# Fitting a nanobody to a greasy, lysine-edged surface

How does a binder cover oily side chains without smothering the charges beside them? That is the problem posed by this site on a bacterial polyhydroxyalkanoic acid system protein, a largely helical surface where leucine, phenylalanine and methionine lie among lysines. Our binder is a nanobody. The structures here are computer predictions, and every effect on binding is judged from them rather than measured.

Target sequence: MATINKTFQTTASAMEMRHYIDTKILPQPALKPLLEKVTWSENTLYINSKLGDGHIILRDNEVEILIELTLFGSMAKKTLESAIDKEFKQLKS

Starting nanobody: QVQLVESGGGLVQAGDSLRLSCAASGRTSSLLFMGWFRQAPGKERERVASINASGGITDYADSVKGRFTISRDNAKRTLYLQMNTLKPEDTAVYYCAALDRSLNVYWGQGTQVTVSS

Structure prediction before any mutation:
């Protein structure tokens, strides 16, 4: 039972972050096998996959990421945390 | 399409060391992650340690940090778990697991480790 819980500050609005996620993050080929179902509801992106389920909550100047990994997905926890940090820490600028 | 076979389990005393091996065969070039899991009697299966394909990123359960070391030899297609300073609480069936690029999960049949006090 492993959880990823990250919060990032950004200068971007929720609308700008939604556009960035849709155009720069979700299309990445490395993510396609991990993203079995992706659903927007307002400014919350829900993600369902074999590795786990989670959401990304977008607020003006803030991104919150919560992922609950399956037992199998726990093998990827540290790799996923590193990738999330690399992607979202760079947005601060 | 991937078969995993564990070995190296046994009966040992508290404080002993033991090394588990997991031989992988089949389409092993597609594996992204491998790991060791364990299940004690009456408990749910839990992750012990995991390692990515290159071996550069490892992760451990808090209960085994500092005592167990996961490693892999890609040329031999073998995953290892070095278990030092074993405790009775480490008694479990240990399973090798792997996750491929399509997110299929493969399990071995397990090897028993029993640590007596």
């Amino acid at each position: 039972m492993a959880t990823i819980n990250k919060t990032f500050q950004t200068t971007a609005s929720a609308m700008e972050m939604r556009h960035y996620i849709d155009t720069k993050i979700l299309p990445q080929p490395a993510l396609k096998p991990l993203l079995e179902k992706v659903t927007w509801s307002e400014n919350t992106l829900y993600i369902n996959s074999k590795l786990g389920d989670g959401h990304i909550i977008l607020r003006d100047n803030e991104v919150e990421i919560l992922i609950e990994l399956t037992l199998f997905g726990s093998m990827a926890k540290k790799t996923l945390e590193s990738a999330i940090d690399k992607e979202f820490k760079q947005l601060k600028s | 399409q991937v078969q995993l076979v564990e070995s190296g389990g046994g009966l040992v005393q508290a404080g002993d060391s033991l090394r588990l091996s997991c031989a992988a065969s089949g389409r092993t070039s597609s594996l992204l992650f491998m790991g060791w899991f364990r299940q004690a009697p009456g408990k749910e299966r839990e992750r012990v340690a995991s390692i990515n394909a290159s071996g550069g990123i490892t992760d451990y359960a808090d209960s085994v940090k500092g005592r167990f070391t996961i490693s892999r030899d890609n040329a031999k297609r073998t995953l290892y778990l070095q278990m030092n300073t074993l405790k009775p609480e480490d008694t479990a069936v240990y399973y090798c697991a792997a996750l491929d690029r399509s997110l299929n999960v493969y399990w071995g049949q397990g090897t028993q480790v029993t640590v007596s006090s």

Numbering runs sequentially along each chain and follows no antibody scheme. Edits are always in the binder, and each candidate is built on the current lead and compared with it.

At the start, the binder's Phe33, in CDR1, rests against the target's Met75, Ala76 and Thr79. CDR2 meets target residues Met75, Lys78 and Thr79, while the framework covers Leu71, Phe72, Ser74 and Met75. CDR3 reaches the target's Phe72 and a patch formed by Pro33, Leu34, Lys50 and Leu51.

## 1. L103V + N104S

Problem: Suppose L103V + N104S were present in CDR3. Would predicted binding be poorer?

Solution: No, about as good as before, and neither edit is kept. The shorter Val103 loses the target's Pro33 but still reaches Leu34, Lys50 and Leu51, which apparently suffices. Position 104 has no lasting contact either way.

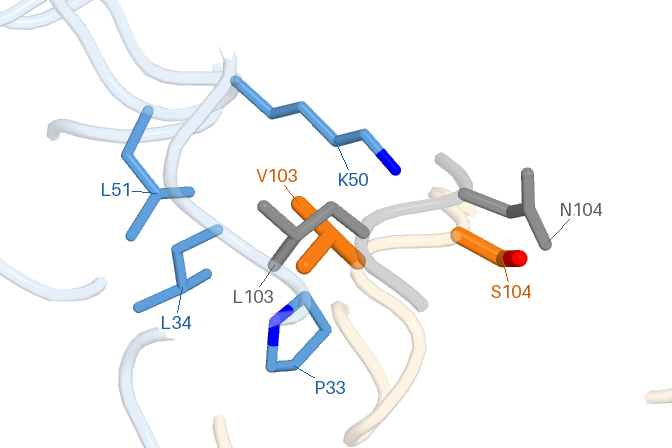
L103V + N104S near target Pro33, Leu34, Lys50 and Leu51, with old side chains gray, new ones orange and target residues blue. Throughout, dashed lines are the polar contacts of just the one model drawn; only those that persist from model to model count as bonds in the text.

## 2. G35A + R101K

Problem: Is the G35A + R101K candidate predicted to bind more strongly or more weakly than the current lead?

Solution: Far more weakly, with no reliable binding arrangement, so it is dropped. Gly35 in CDR1 only grazes the target's Met75, as Arg101 in CDR3 does Pro33. Lysine preserves the charge, so the likelier problem is a methyl group where glycine leaves little room.

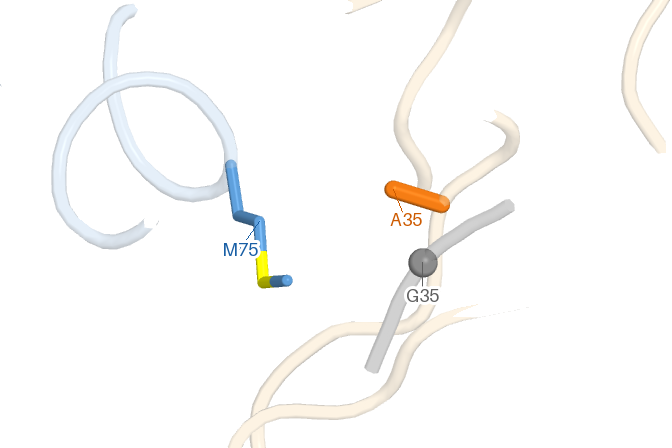
G35A beside target Met75.

## 3. R101S + L103G

Problem: Is R101S + L103G likely to make the binder stickier?

Solution: No, likely unchanged, and the current lead stays. Ser101 skims the target's Pro33 as arginine did, while Gly103 gives up most of leucine's contact. New CDR3 contacts may compensate: Ala97 and Leu99 meet the target's Phe72, and Leu99 also reaches Leu51.

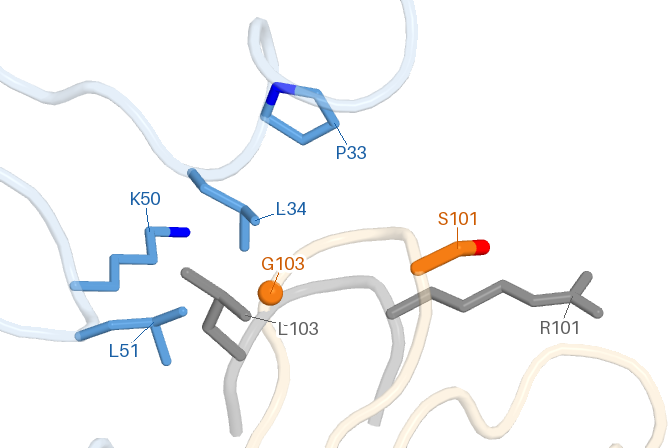
R101S + L103G near target Pro33, Leu34, Lys50 and Leu51.

## 4. L103A + V105P

Problem: Suppose CDR3 carried L103A + V105P. Would the model show a poorer binder?

Solution: No, a better one, and it becomes the current lead. Ala103 retains only the target's Lys50, and Pro105 takes over valine's place against Phe72. The binder's Leu99 gains Leu51 and Phe72, and its Ser102 backbone hydrogen-bonds to Lys50. Proline may stiffen the loop in a useful shape, though the two edits cannot be separated.

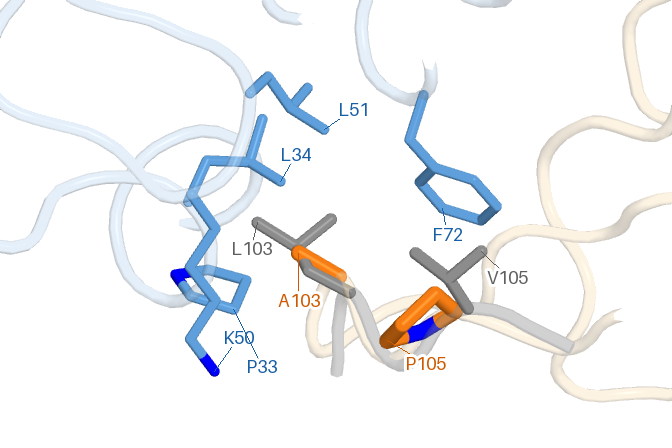
L103A + V105P with target Pro33, Leu34, Lys50, Leu51 and Phe72.

## 5. S50L + A103D

Problem: Which better describes S50L + A103D in the prediction, a stronger binder or a weaker one?

Solution: A far weaker one, which finds no convincing placement and is discarded. Ser50 in CDR2 hydrogen-bonds to the backbone of the target's Met75, something leucine's side chain cannot do. Asp103 might pair with the target's Lys50, but it also brings charge to an oily patch. Either could be responsible.

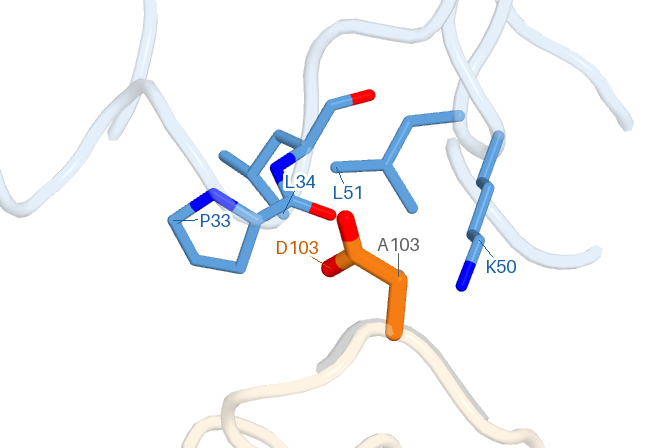
A103D laid onto the earlier design's pose, near target Pro33, Leu34, Lys50 and Leu51.

## 6. T58E + A103Y

Problem: Is T58E + A103Y expected to make the binder stickier?

Solution: Yes, likely stickier, and both edits carry forward. Tyr103 spans the target's Pro33, Leu34, Lys50 and Leu51, where alanine reached only Lys50. An aromatic ring suits these side chains, including lysine's hydrocarbon stem. Glu58 in CDR2 keeps threonine's backbone hydrogen bond to the target's Lys78, and the binder's Leu99 gains Met75. Tyrosine offers the more visible explanation, but glutamate may contribute.

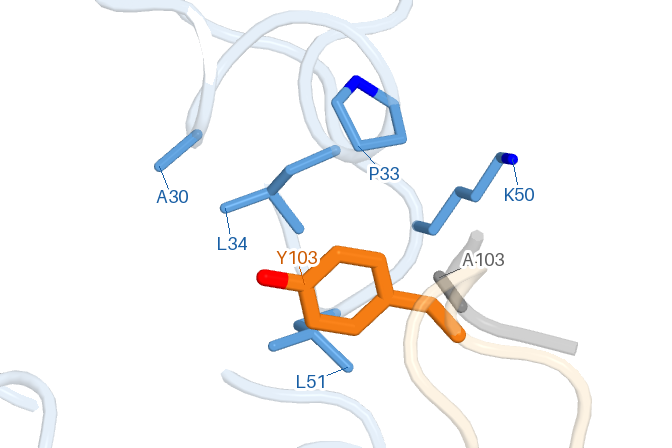
A103Y among target Ala30, Pro33, Leu34, Lys50 and Leu51.

## 7. G35P + Y103Q

Problem: Suppose G35P + Y103Q were present. Would predicted binding suffer?

Solution: Yes, greatly. The model cannot settle on a complex, and the candidate is dropped. Glutamine replaces the ring on the target's oily patch with a polar amide. Proline, near the target's Met75, constrains the backbone and may disturb the nanobody's fold.

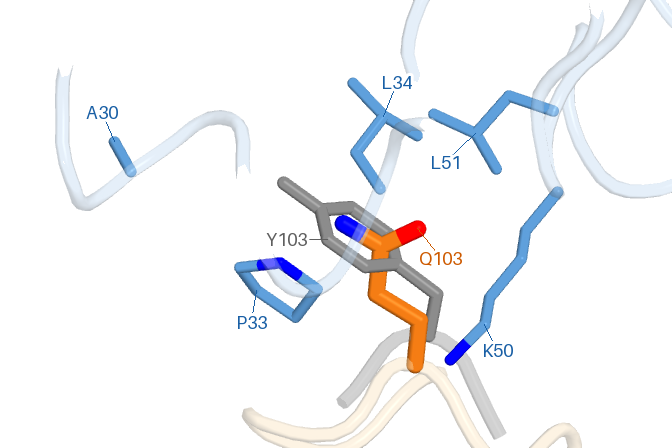
Y103Q laid onto the earlier design's pose, near target Ala30, Pro33, Leu34, Lys50 and Leu51.

## 8. A97W + R101M

Problem: Is A97W + R101M modelled as stronger or weaker than the current lead?

Solution: Neither; it comes out about equal and is not adopted. Trp97 adds the target's Phe72 to alanine's contact with Met75, and the binder's Arg47 also gains Met75. However, binder residues Phe33, Arg45 and Leu99 lose Met75, Leu71 and Phe72, respectively, so the large ring seems merely to redistribute contact. Met101 remains peripheral.

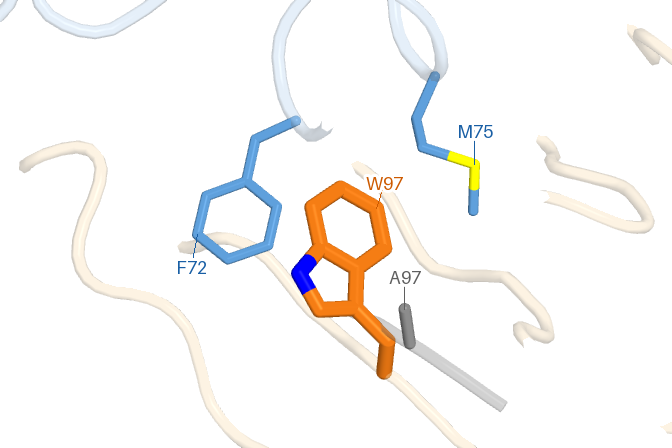
A97W beside target Phe72 and Met75.

## 9. I57R + Y103G

Problem: Is I57R + Y103G likely to make the binder stickier?

Solution: No, likely far less sticky, so it is set aside. Gly103 only brushes the target's Leu34 and Lys50, and the binder's Leu99 loses Met75. Arg57 in CDR2 keeps isoleucine's contacts with Lys78 and Thr79, but puts positive charge beside that lysine. Glycine was tolerated at 103 in an earlier loop, so the loss may reflect the missing tyrosine, charge repulsion or both.

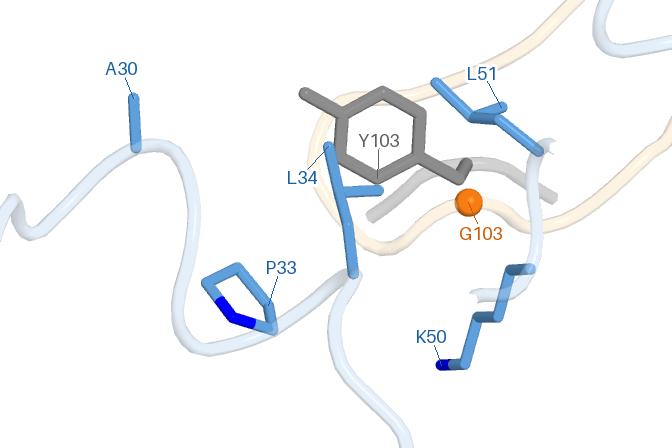
Y103G near target Ala30, Pro33, Leu34, Lys50 and Leu51.

## 10. S50Y + A97N

Problem: Suppose the binder carried S50Y + A97N. Would it be a poorer binder in the model?

Solution: Yes, much poorer, with no dependable docking, and it goes no further. Both original residues sit against the target's Met75. Tyrosine may be too bulky for serine's hydrogen-bonding spot, while asparagine brings a polar group to a greasy side chain.

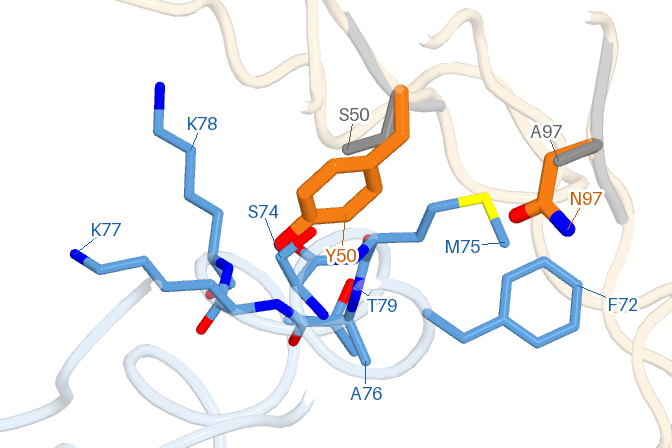
S50Y + A97N laid onto the earlier design's pose, near target Phe72 and Ser74 through Thr79.

## 11. R101G + Y106W

Problem: Does R101G + Y106W give a stronger or a weaker predicted binder?

Solution: Neither, and the current lead stands. Arg101 and Tyr106 lie at CDR3's margins, just touching the target's Pro33 and Phe72, respectively. Their replacements make no persistent contact, which suggests that those touches matter little.

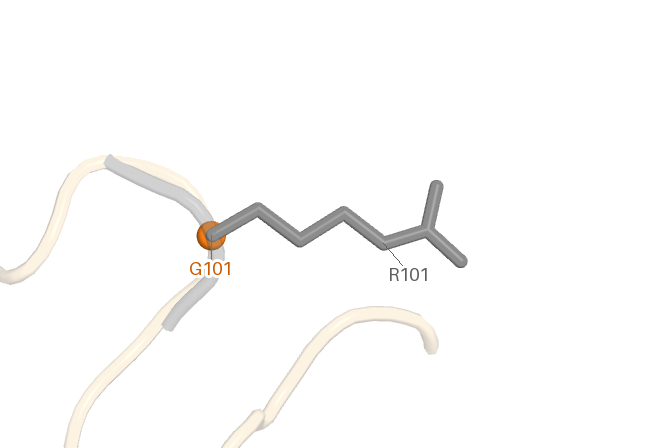
R101G, with no target residue close enough to draw.

## 12. L99I + Y106K

Problem: Is L99I + Y106K expected to increase stickiness?

Solution: No, it is likely unchanged, and neither edit is kept. Ile99 lies against the target's Phe72 and Met75 as leucine did, consistent with either branched hydrocarbon suiting this spot. Lys106, like tyrosine, only grazes Phe72.

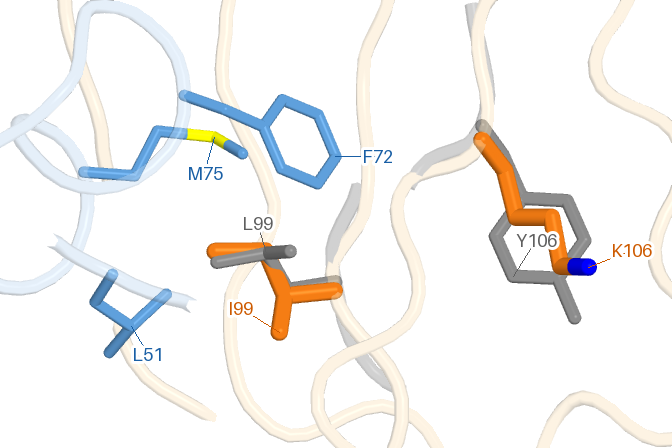
L99I + Y106K near target Leu51, Phe72 and Met75.

## 13. S50V + E58V

Problem: Suppose S50V + E58V were present in CDR2. Would computed binding be poorer?

Solution: Yes, poorer, so the pair is dropped. Val50 still touches the target's Met75 but has no hydroxyl to bond with its backbone, and the binder's Leu99 loses Met75. Val58 keeps the backbone bond to Lys78. The missing hydroxyl is a plausible cause, though removing glutamate's charge near Lys78 could also matter.

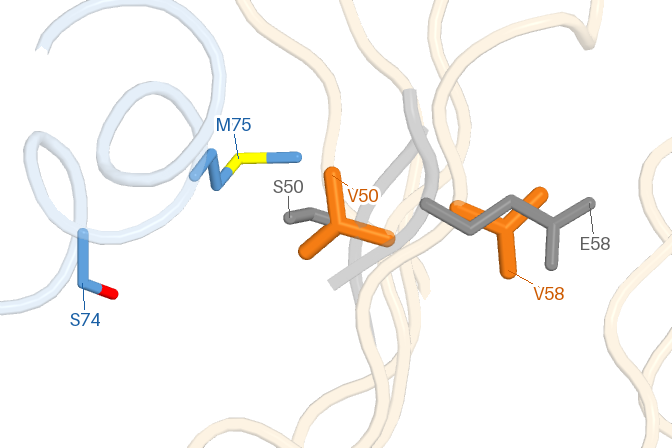
S50V + E58V with target Ser74 and Met75.

## 14. R101P + S102T

Problem: Which better describes R101P + S102T, stronger or weaker predicted binding?

Solution: Neither; it is about equivalent and is not retained. Pro101 stays at the fringe of the target's Pro33. Thr102 preserves the hydrogen bond to Lys50, which comes from the binder's backbone and so needs no particular side chain.

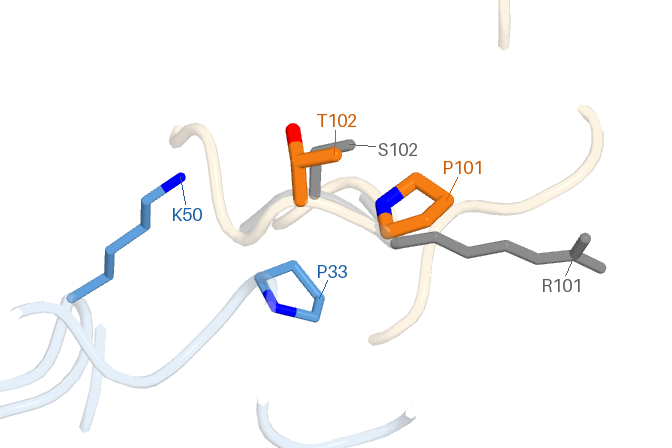
R101P + S102T near target Pro33 and Lys50.

## 15. A98I + Y106I

Problem: Is A98I + Y106I likely to make the binder stickier?

Solution: No, likely less sticky, and the current lead holds. The contacts do not explain it: position 98 still skims the target's Phe72 and Met75, and 106 skims Phe72. Since 106 has tolerated other replacements, extra bulk at 98 may be disturbing the base of CDR3.

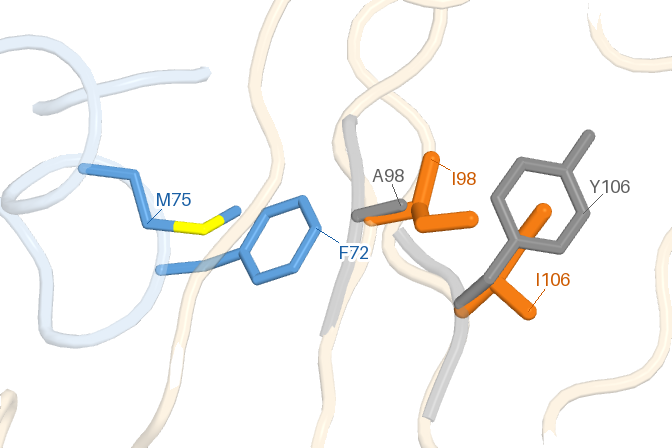
A98I + Y106I near target Phe72 and Met75.

## 16. A98W + L99D

Problem: Suppose A98W + L99D were present. Would the prediction be poorer?

Solution: Yes, far poorer, with no credible complex, and both edits are discarded. Aspartate puts charge where leucine met the target's Phe72 and Met75, and burying it there would be costly. Tryptophan may also crowd the space that Ala98 occupies.

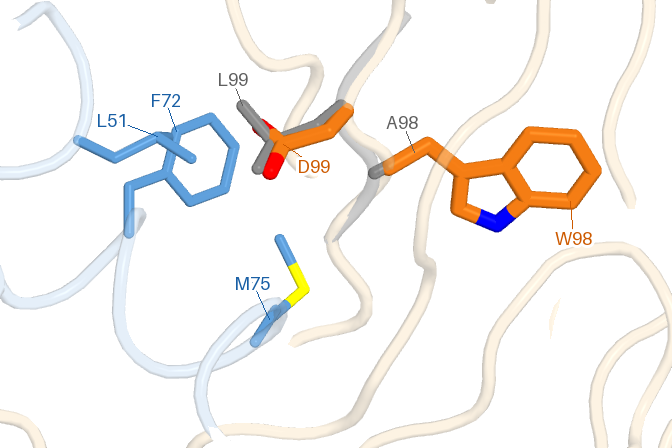
A98W + L99D laid onto the earlier design's pose, near target Leu51, Phe72 and Met75.

## 17. A98Y + Y103W

Problem: Is A98Y + Y103W computed to be a stronger or a weaker binder?

Solution: A far weaker one, so it is dropped. The contacts would suggest otherwise. Trp103 keeps tyrosine's partners and adds a hydrogen bond to the backbone of the target's Ala30, while the binder's Asp59 gains a salt bridge with Lys78. Tyr98 still only brushes Phe72 and Met75. Every enlargement of Ala98 has accompanied a decline, which points to that position without clearing tryptophan.

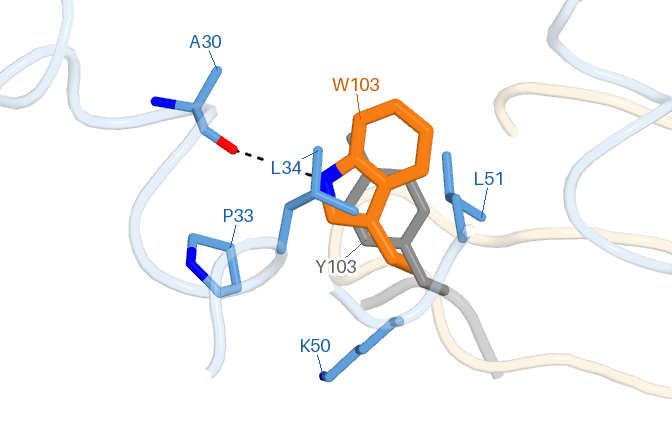
Y103W among target Ala30, Pro33, Leu34, Lys50 and Leu51.

## 18. F33I + S102M

Problem: Is F33I + S102M expected to make the binder stickier?

Solution: Yes, likely stickier, and it becomes the current lead. The binder's Ile33 covers the target's Met75, Ala76 and Thr79 as phenylalanine did. Met102 keeps the backbone bond to Lys50 and adds a nonpolar contact with the target's Pro33. The binder's Tyr103 now hydrogen-bonds to the Ala30 backbone, and Arg47 gains Met75 as Leu99 loses it. Methionine's reach could explain the gain, but so could a better fit by isoleucine.

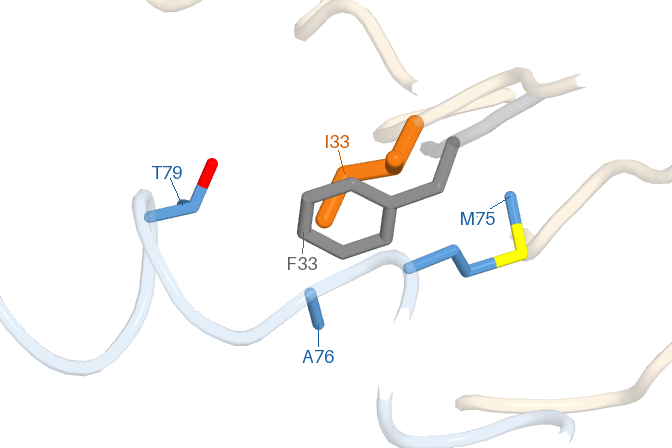
F33I against target Met75, Ala76 and Thr79.

## 19. S50R + Y106F

Problem: Suppose S50R + Y106F were present. Would predicted binding be poorer?

Solution: Yes, far poorer, and it is not adopted. Arg50 still hydrogen-bonds to the target's Met75 backbone, and the binder's Asp59 gains a salt bridge with Lys78. But the binder's Ile33 loses Thr79, and Ile57 loses both Lys78 and Thr79. With Phe106 remaining marginal, the likely reading is that arginine's bulk pushes its neighbours off the helix.

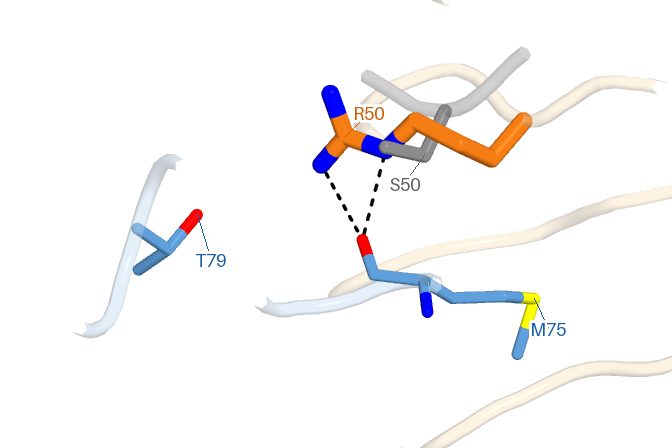
S50R near target Met75 and Thr79.

## What this target wants

The best design is candidate 18, which carries F33I + T58E + S102M + L103Y + V105P. It is predicted to bind far better than the starting nanobody, with a confidently modelled interface.

Final sequence: QVQLVESGGGLVQAGDSLRLSCAASGRTSSLLIMGWFRQAPGKERERVASINASGGIEDYADSVKGRFTISRDNAKRTLYLQMNTLKPEDTAVYYCAALDRMYNPYWGQGTQVTVSS

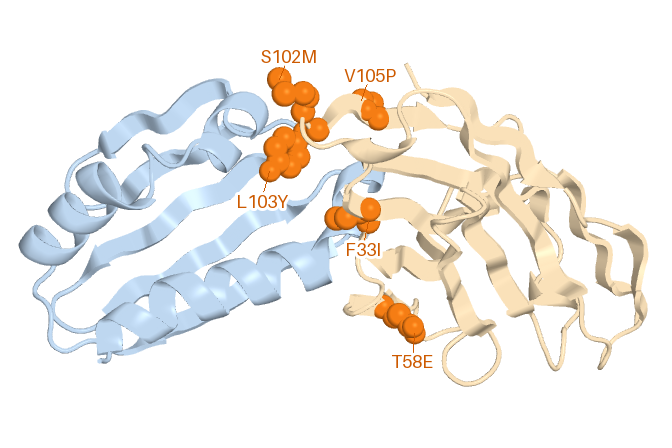
The final complex, with the target pale blue, the binder pale orange and side chains that differ from the start as orange spheres.

The predictions favor nonpolar cover for the target's helix from Leu71 to Thr79. The binder's Ile33, Phe37 and Ile57 supply it around Met75 and Thr79, helped by framework Arg45 and Arg47, while Leu99, Pro105 and Trp107 gather around Phe72. On the patch of Pro33, Leu34, Lys50 and Leu51, they favor Tyr103 with Met102 alongside. Hydrogen bonds complete the fit, from the backbones of binder residues 58 and 102 to the target's Lys78 and Lys50, and from Ser50 and Tyr103 to the target's backbone.

They also favor keeping the binder's Gly35, Ser50 and Ala98 small, since every candidate that enlarged one fared worse. Charged or amide side chains at 99 or 103 look best avoided, whereas 101 and 106 appear tolerant. Because edits came in pairs, these preferences remain inferences.